Scientist: The target is FabZ, the 3-hydroxyacyl-ACP dehydratase of fatty acid synthesis, from Entomospira. The site spans its N-terminus, neighboring helices and strands, and its C-terminal tail.

The target sequence is MNNIEELIPHRKPFLMVDALTKADKDGCIGERTFHIEEFYFAGHFPEYPVVPGVLLVEALAQCGGAGAREAALVGDDQLFFLAQIESAKFRKQVRPGDTVRYEVTHLRAGGPLLKQSGKVFLGDEVAVEATWTCIAGPKLGS

The starting antibody Fv is VH: EVQLQQSGAELVKPGASVKLSCTASGFTIASHFMHWVKQRPEQGLEWIGRIIRWYGETKYDPKFQGKATITADTSSNTAYLQLSSLTSEDTAVYYCARLRPPAYWGQGTTLTVSS VL: DIVLTQSQKFMSTSVGDRVSVTCKASQNVRFYVAWYQQKPGQSPKALIYSASNRYSGVPDRFTGSGSGTDFTLTISNVQSEDLAEYFCQQYSSVVRTFGGGTKLEIK

Folding the sequences together gives this model.
């Protein structure tokens, strides 16, 4: 049982961050190992399994949300939903067995918006770069 | 102003059960992890478990499985800790808390188990 | 279980001094460490989260540091009101554990 489940509402099979290794008001770092048993490898692609690029952007957003929550930049009673992916570049494939590092920078955190940029690293190489914006849903219990 | 107000001191006999309460004001407990912590002078602070009604999740330290039951009532904004089959080892001060920033602790409830 | 060891159970100091309270984890807890202050007869009060971040309203003289297994709470320019017991806590796992505490006495 890891601490990520206290920071974001995501659960298996759609939880794509194993742990945060750093979190502050400027950004965060997370990590994840991808396993062949994950649901999307059966179909993406049956004889050439790779992590779908859009799920790596999702993983960055999960990492960014967890980091923002840990650093108290957003309230514990707020859900955030992806509203826009401003840019994404996919440079290298991530495969079953790979361990990646997420590096996220908080660009804006205030009011209903959480805007971030980030990179997915394989070792020292950038596999994905993205900039995205999340928007707050209704506060729970209001 | 956020407050966690706990129920009053309890004196109970071994073998009985007790239900301690923790009422929140200034926030809605349903969307927050609510924790219970036991404190004894010689054993220090021990985490019992947590609940969040939003996700329908309750987790316990294995040491308290079967001893403790954590529940919450969203209509009264109150979390509960029930302790069963009480022994002298259950004599302690029990705190409820929100442990994520900003953190808040209740004032504590003293439970004394004595024959 | 992740065991947190505070090797100094008691510490004595004077107003104006600098003291360091140490905490060692039995395994890597990354930055998931909080520090609490408990004054006699009171509930714990949160000082530090994420190893080094002060809670709002906590004086700048309280500084948290460390990562992995070794953590330190440093109190600079100690004040008389800092008389308390100080606990570290890890939240790397769902099951939280606490250090045994360090009682700080002010002469």
């Amino acid at each position: 049982m890891n601490n990520i489940e206290e920071l974001i509402p995501h659960r298996k099979p759609f939880l794509m961050v194993d742990a945060l290794t750093k979190a502050d008001k400027d950004g965060c770092i997370g990590e994840r190992t991808f396993h062949i048993e994950e649901f999307y490898f059966a179909g993406h692609f049956p004889e050439y399994p790779v992590v779908p690029g859009v799920l790596l952007v999702e993983a960055l957003a999960q990492c960014g949300g967890a980091g923002a929550r840990e650093a108290a930049l957003v309230g514990d009673d707020q859900l955030f939903f992806l509203a826009q992916i401003e840019s994404a570049k996919f440079r290298k494939q991530v495969r079953p067995g790979d361990t990646v590092r997420y590096e996220v920078t908080h660009l804006r955190a205030g009011g209903p918006l959480l805007k971030q940029s980030g990179k997915v690293f394989l070792g020292d190489e950038v596999a994905v770069e993205a900039t995205w914006t999340c928007i707050a849903g209704p506060k729970l219990g209001s | 102003e956020v407050q966690l107000q706990q129920s009053g001191a309890e004196l109970v006999k071994p073998g009985a059960s007790v239900k301690l309460s923790c009422t929140a004001s200034g926030f809605t407990i349903a969307s927050h992890f609510m924790h219970w912590v036991k404190q004894r002078p010689e054993q220090g602070l021990e985490w019992i478990g947590r609940i969040i009604r939003w996700y329908g999740e309750t987790k316990y330290d294995p040491k308290f499985q079967g001893k403790a039951t954590i529940t919450a009532d969203t209509s009264s904004n109150t979390a509960y800790l029930q302790l069963s089959s009480l022994t002298s080892e259950d004599t302690a001060v029990y705190y409820c808390a929100r442990l994520r920033p900003p953190a808040y602790w209740g004032q504590g409830t003293t439970l004394t188990v004595s024959s | 279980d992740i065991v947190l060891t505070q090797s100094q159970k008691f510490m004595s100091t004077s107003v104006g001094d600098r003291v360091s309270v140490t905490c060692k984890a039995s395994q890597n807890v990354r930055f998931y460490v909080a520090w609490y202050q408990q004054k006699p007869g009171q509930s714990p009060k949160a000082l530090i989260y994420s190893a080094s971040n002060r809670y709002s309203g906590v004086p700048d003289r309280f500084t948290g540091s460390g990562s992995g297994t070794d953590f330190t709470l440093t109190i600079s320019n100690v004040q008389s009101e800092d008389l308390a017991e100080y606990f570290c806590q890890q939240y790397s796992s769902v099951v939280r554990t606490f250090g045994g505490g360090t009682k700080l006495e002010i002469k």

Colleague: I'll call the heavy chain HC and the light chain LC, numbering each sequentially. Every structure and outcome here is computed, with no experimental confirmation.

Scientist: What is the expected outcome of LC Phe31Tyr + Arg96Tyr against the starting design?

Colleague: Binding is likely much impaired. LC Phe31 lies against target residues Leu20 to Ala23 and Glu70, while LC Arg96 forms a salt bridge with target Glu6. The mutant has no reliable pose, so either the added hydroxyl at 31 or the lost charge at 96 could be responsible.

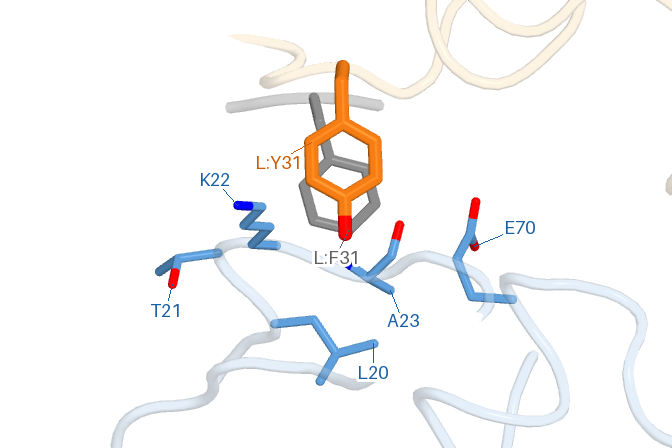
LC Phe31Tyr near target Leu20 to Ala23 and Glu70, with the old side chain gray, the new one orange and target residues blue. In every panel, a dashed line is a polar contact in that particular model; the text goes by what most predictions agree on, which may be fewer bonds.

Scientist: Is HC Tyr55Phe + LC Phe31Tyr positive, negative or null for affinity?

Colleague: Strongly negative, by prediction. HC Tyr55 rests on target Pro9 and Arg11, and the mutant cannot be placed with confidence. Both mutants so far carry LC Tyr31, which casts suspicion on it without isolating it.

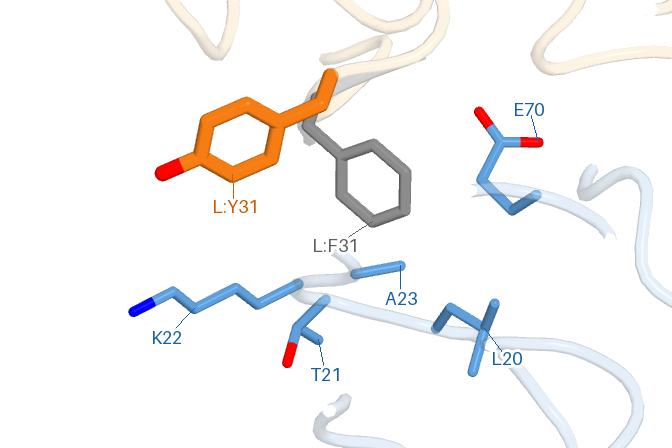
LC Phe31Tyr beside target Leu20 to Ala23 and Glu70.

Scientist: Give me a call on LC Tyr91Leu: keep, cut or indifferent?

Colleague: Cut; predicted binding worsens sharply. In CDR-L3, Tyr91 both presses against target Glu70 and hydrogen-bonds to it. Leucine has neither ring nor hydroxyl, and this mutation alone leaves the pose uncertain, so that pairing probably anchors the interface.

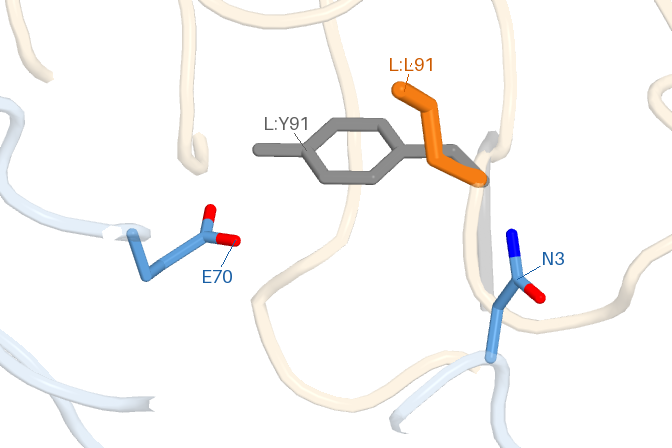
LC Tyr91Leu with target Asn3 and Glu70.

Scientist: With LC Ser93Asn + Val94Gln, does the binder hold on any differently?

Colleague: Yes, it is predicted to hold on better, and both mutations carry forward. LC Val94 leans on target Met1, whereas glutamine's longer, polar side chain hydrogen-bonds to target Glu5. LC Asn93, like the serine, only grazes the target's N-terminus. Elsewhere, HC Pro101 gains contact with target Ala72. The credit belongs to the pair.

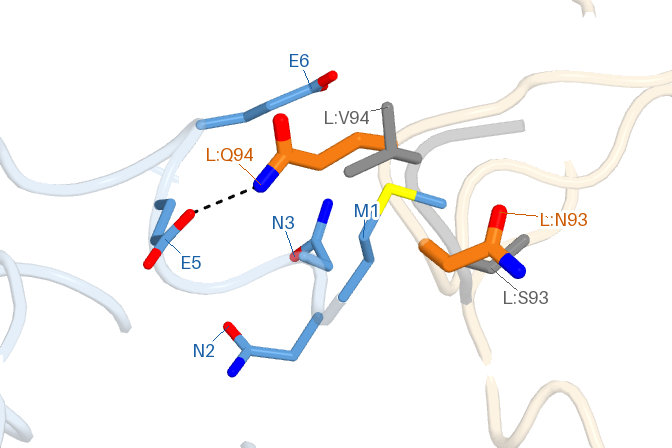
LC Ser93Asn and Val94Gln by target Met1, Asn2, Asn3, Glu5 and Glu6.

Scientist: Is HC Trp54Gly + LC Val29Ile a poorer binder than the best design so far?

Colleague: Yes, much poorer in the prediction. HC Trp54 covers the hydrophobic target residues Leu79 and Leu140, and glycine gives up that contact. LC position 29 makes no lasting contact with either side chain, so losing the ring is the likelier cause.

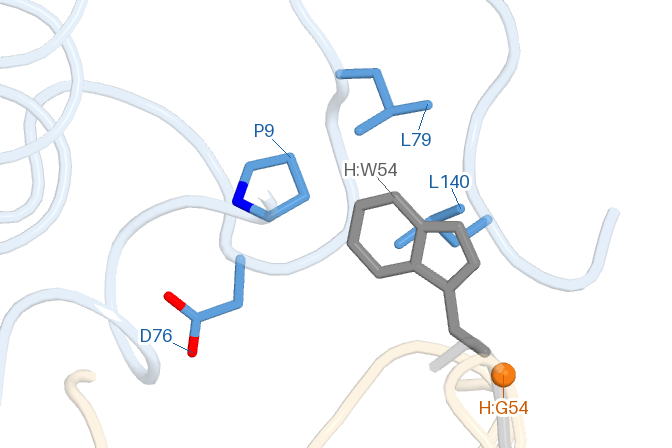
HC Trp54Gly near target Pro9, Asp76, Leu79 and Leu140.

Scientist: What should we expect from HC Arg100Trp + LC Tyr91Lys?

Colleague: Binding is likely far weaker. HC Arg100, in CDR-H3, forms salt bridges with target Glu70 and Asp76 and hydrogen-bonds to the backbone of target Arg69. Tryptophan cannot pair with those charges, and LC Tyr91, another partner of Glu70, goes too. No dependable pose emerges to separate the effects.

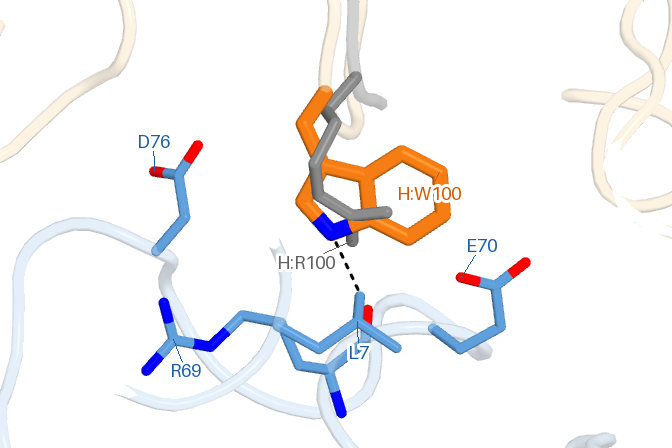
HC Arg100Trp among target Leu7, Arg69, Glu70 and Asp76.

Scientist: How do you rate HC Tyr55Met + Arg100Tyr for affinity?

Colleague: Very negative, most likely, and the pose is unresolved. LC Tyr91 stays this time, but the acidic patch again loses its arginine, which plausibly matters. HC Tyr55 also gives up its ring beside target Pro9 and Arg11, so the blame may be shared.

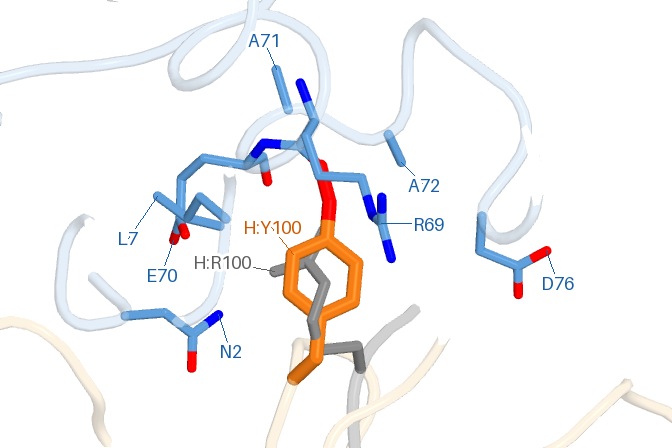
HC Arg100Tyr with target Leu7, Arg69 to Ala72 and Asp76.

Scientist: Keep or cut LC Arg96Thr?

Colleague: Cut; modelled binding worsens. The arginine's salt bridge with target Glu6 disappears, and the short, neutral threonine finds no stable partner. As a lone mutation, it suggests that Glu6 rewards a long, positive side chain here.

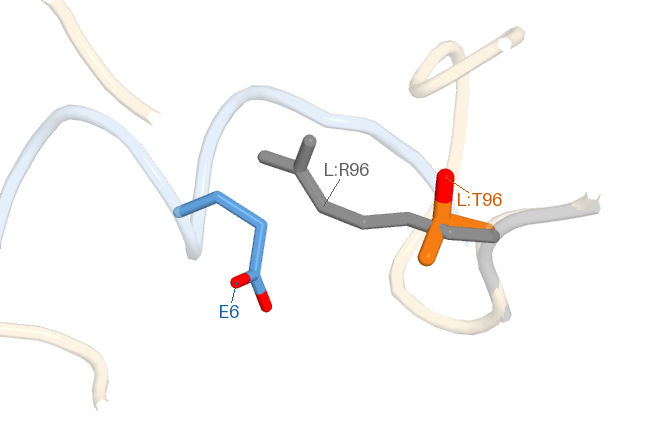
LC Arg96Thr opposite target Glu6.

Scientist: Does swapping in HC Ser31Gly + Trp54Tyr change the hold on the target?

Colleague: Yes, the predicted hold improves, making this the best design so far. HC Ser31 sits against target Asp77, while glycine only skims the area. HC Tyr54 keeps tryptophan's contact with target Leu140 but not Leu79. A smaller ring evidently can serve, though the contacts don't explain the gain.

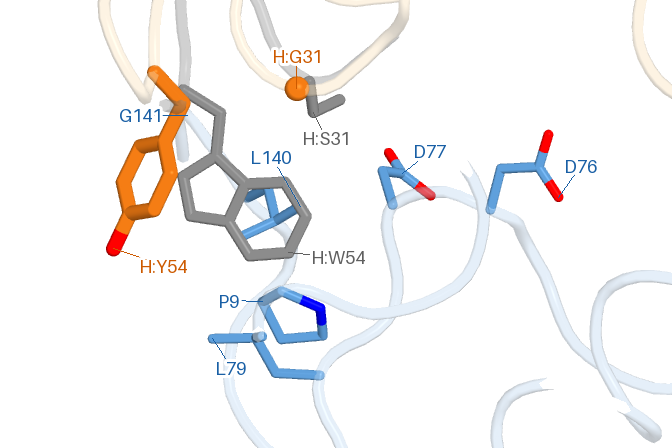
HC Ser31Gly and Trp54Tyr near target Asp76, Asp77, Leu79, Leu140 and Gly141.

Scientist: Does LC Phe31Leu + Tyr91Leu bind more poorly than the best design so far?

Colleague: Yes, far more poorly by prediction, with no trustworthy pose. Two rings that touch target Glu70 are removed, along with the tyrosine's hydrogen bond to it. LC Tyr91Leu was already damaging alone, so this says little about position 31.

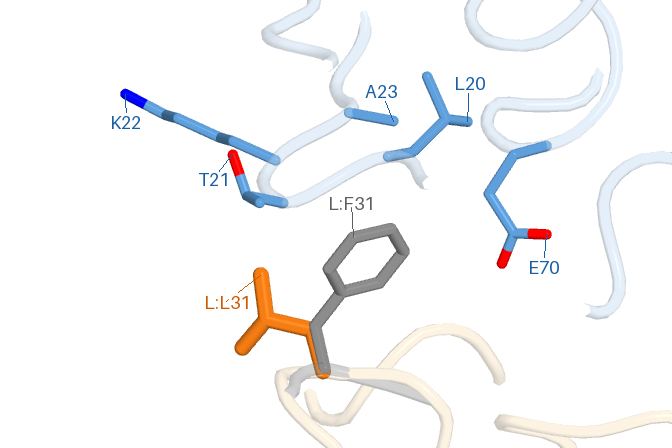
LC Phe31Leu, laid onto the earlier design's pose, with target Leu20 to Ala23 and Glu70.

Scientist: What is the expected result of LC Ser92Phe?

Colleague: Binding is likely improved, and the mutation joins the best design so far. LC Ser92 only brushes target Asn2 and Asn3, whereas Phe92 hydrogen-bonds to both through its own backbone. LC Gln94 gains a backbone bond with target Met1, and LC Tyr32 shifts its hydrogen bond from Asn3 to Asn2. I infer that phenylalanine helps indirectly, settling CDR-L3 along the target's N-terminus.

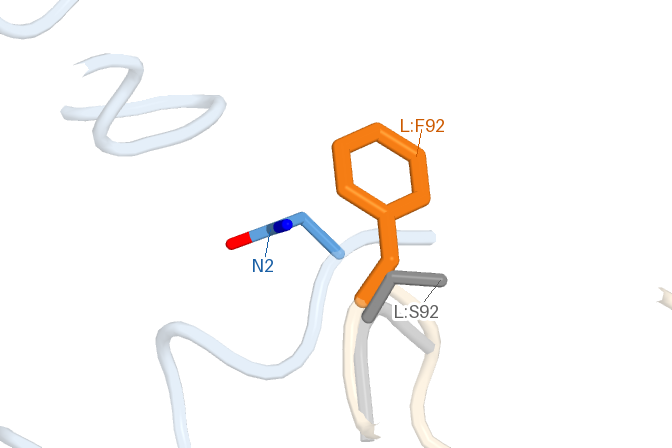
LC Ser92Phe beside target Asn2.

Scientist: Positive, negative or null for LC Arg30Tyr?

Colleague: Null for affinity, most likely, so the arginine stays. Tyrosine preserves its contact with target Thr21 but loses the salt bridge with target Glu31. That charge pair appears dispensable, perhaps because solvent-exposed salt bridges often contribute little.

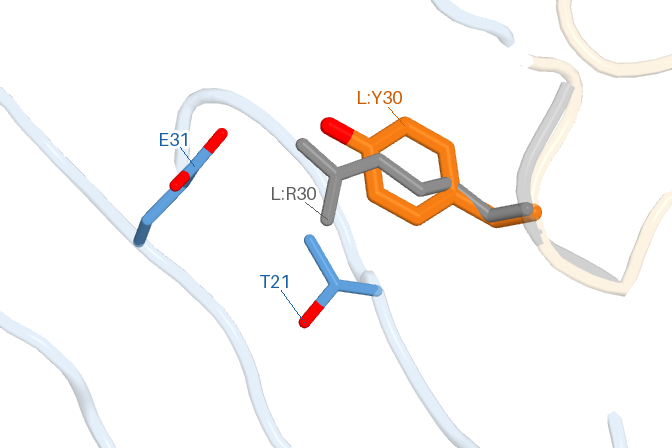
LC Arg30Tyr with target Thr21 and Glu31.

Scientist: What's your call on HC Tyr55Leu + LC Gln94Val?

Colleague: Indifferent; predicted binding is about flat, so neither is adopted. HC Tyr55 now rests on target Pro9 and Leu140, while leucine makes only glancing contact with Pro9 and Arg11. LC Val94 loses the hydrogen bond to target Glu5 but keeps the backbone bond with Met1. Neither side chain looks essential, though a new hydrogen bond from HC Arg50 to target Asn3 may compensate.

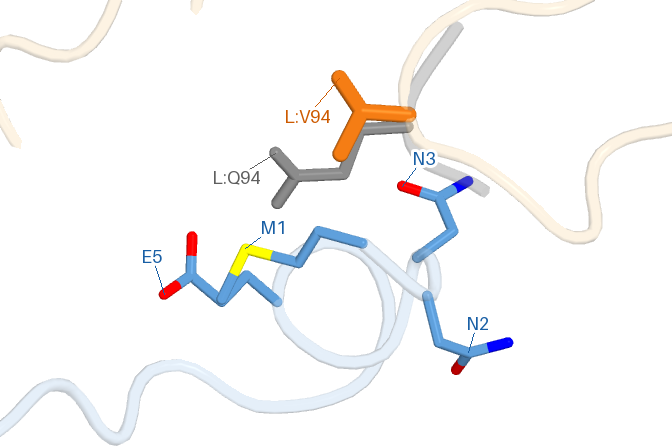
LC Gln94Val near target Met1, Asn2, Asn3 and Glu5.

Scientist: If we swap in LC Arg30Tyr + Gln94Val, is the grip any different?

Colleague: Not really; it is computed to be about the same, and the best design so far stands. The salt bridge to target Glu31 and the hydrogen bond to target Glu5 both go, while the backbone bond with Met1 persists. In this background, main-chain pairing seems to count for more than the side chain at LC 94.

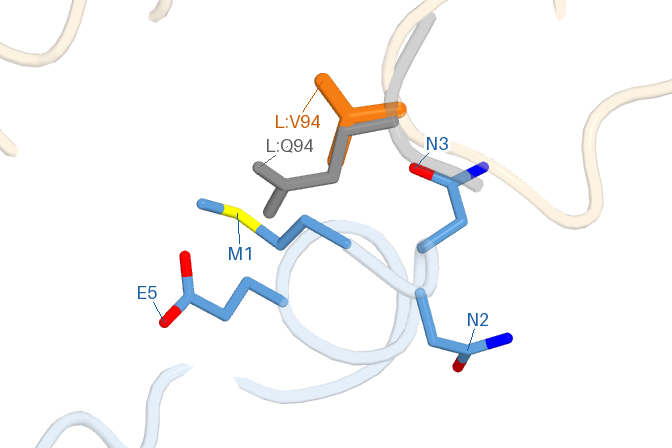
LC Gln94Val alongside target Met1 to Asn3 and Glu5.

Scientist: Is HC Phe33Leu + LC Phe31Leu a poorer binder?

Colleague: Yes, it is predicted to be much poorer. HC Leu33 still meets target Glu6, and LC Leu31 retains the phenylalanine's contacts except target Ala23. However, LC Tyr32 and Phe92 lose their hydrogen bonds to target Asn2. Flat rings may support the fit better than branched side chains, but I can't say which mutation costs more.

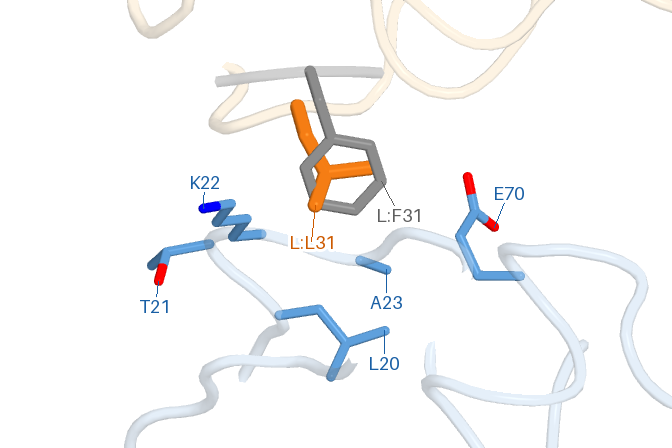
LC Phe31Leu against target Leu20 to Ala23 and Glu70.

Scientist: What is the outlook for LC Ser50Gln + Asn93Leu?

Colleague: Binding is likely severely impaired. LC Ser50, in CDR-L2, hydrogen-bonds to target Glu70; glutamine still touches that residue but bonds to the backbone of target Ala23 instead. HC Arg100 and Pro101 lose their close fit against target Asp76 and Ala72, respectively. LC position 93 stays marginal, so I suspect glutamine's extra length, though the pair doesn't prove it.

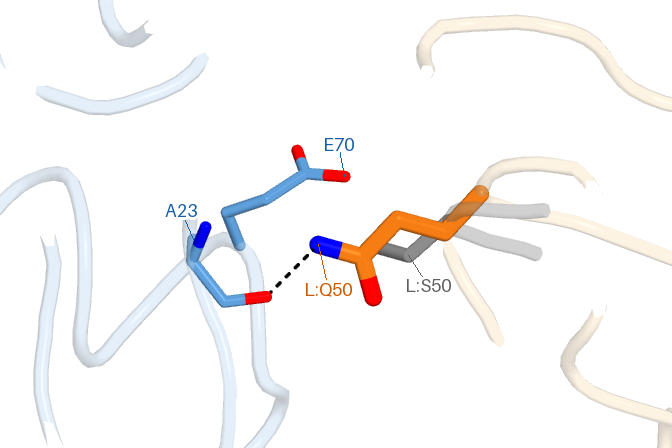
LC Ser50Gln with target Ala23 and Glu70.

Scientist: How does HC Tyr55Asn + Arg100Pro rate for affinity?

Colleague: Heavily negative, most likely, with no credible pose. Proline cannot replace the arginine's salt bridges to target Glu70 and Asp76, and it constrains the loop. Asparagine removes the ring from target Pro9 and Leu140. Since leucine was tolerated at HC 55, losing the arginine is the stronger suspect.

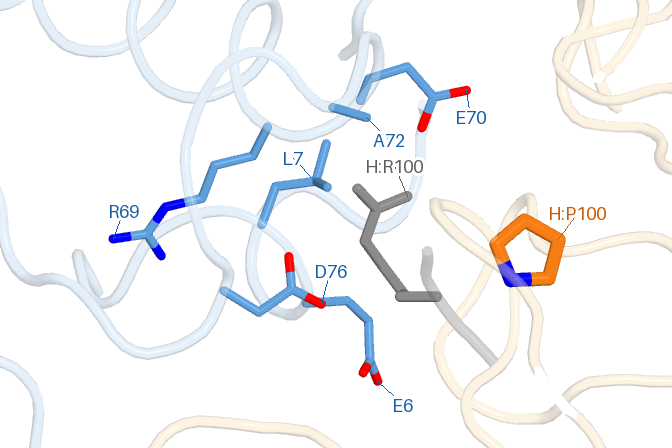
HC Arg100Pro near target Glu6, Leu7, Arg69, Glu70, Ala72 and Asp76.

Scientist: Which design comes out best overall?

Colleague: The one carrying HC Ser31Gly + Trp54Tyr and LC Ser92Phe + Ser93Asn + Val94Gln. It is predicted to bind far better than the start, with a confidently modelled interface.

Its sequence is VH: EVQLQQSGAELVKPGASVKLSCTASGFTIAGHFMHWVKQRPEQGLEWIGRIIRYYGETKYDPKFQGKATITADTSSNTAYLQLSSLTSEDTAVYYCARLRPPAYWGQGTTLTVSS VL: DIVLTQSQKFMSTSVGDRVSVTCKASQNVRFYVAWYQQKPGQSPKALIYSASNRYSGVPDRFTGSGSGTDFTLTISNVQSEDLAEYFCQQYFNQVRTFGGGTKLEIK

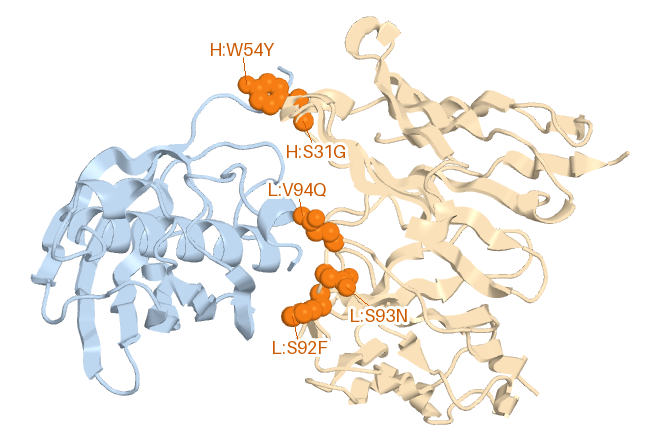
The whole final complex, with the target pale blue, the binder pale orange and side chains that differ from the start as orange spheres.

Scientist: So what does this target want from a binder?

Colleague: The predictions favor satisfying its acidic center. Target Glu70 takes hydrogen bonds from LC Tyr91 and the small LC Ser50, and shares HC Arg100 with Asp76. Target Glu6 pairs with LC Arg96 and HC Arg50. Single mutations support the tyrosine at LC 91 and the arginine at LC 96; the case for LC Ser50 and HC Arg100 rests on paired ones.

Around that center, they favor phenylalanine at LC 92, with CDR-L3 backbone bonds along the target's N-terminus. On paired evidence, they also favor phenylalanine at LC 31 and HC 33, and tyrosine at HC 54 against target Leu140, together with glycine at HC 31. LC 30, LC 94 and HC 55 allow some variation. The changes they disfavor are neutralizing the central arginines, lengthening LC 50, and replacing the rings at LC 31, LC 91 or HC 54 with smaller nonaromatic residues.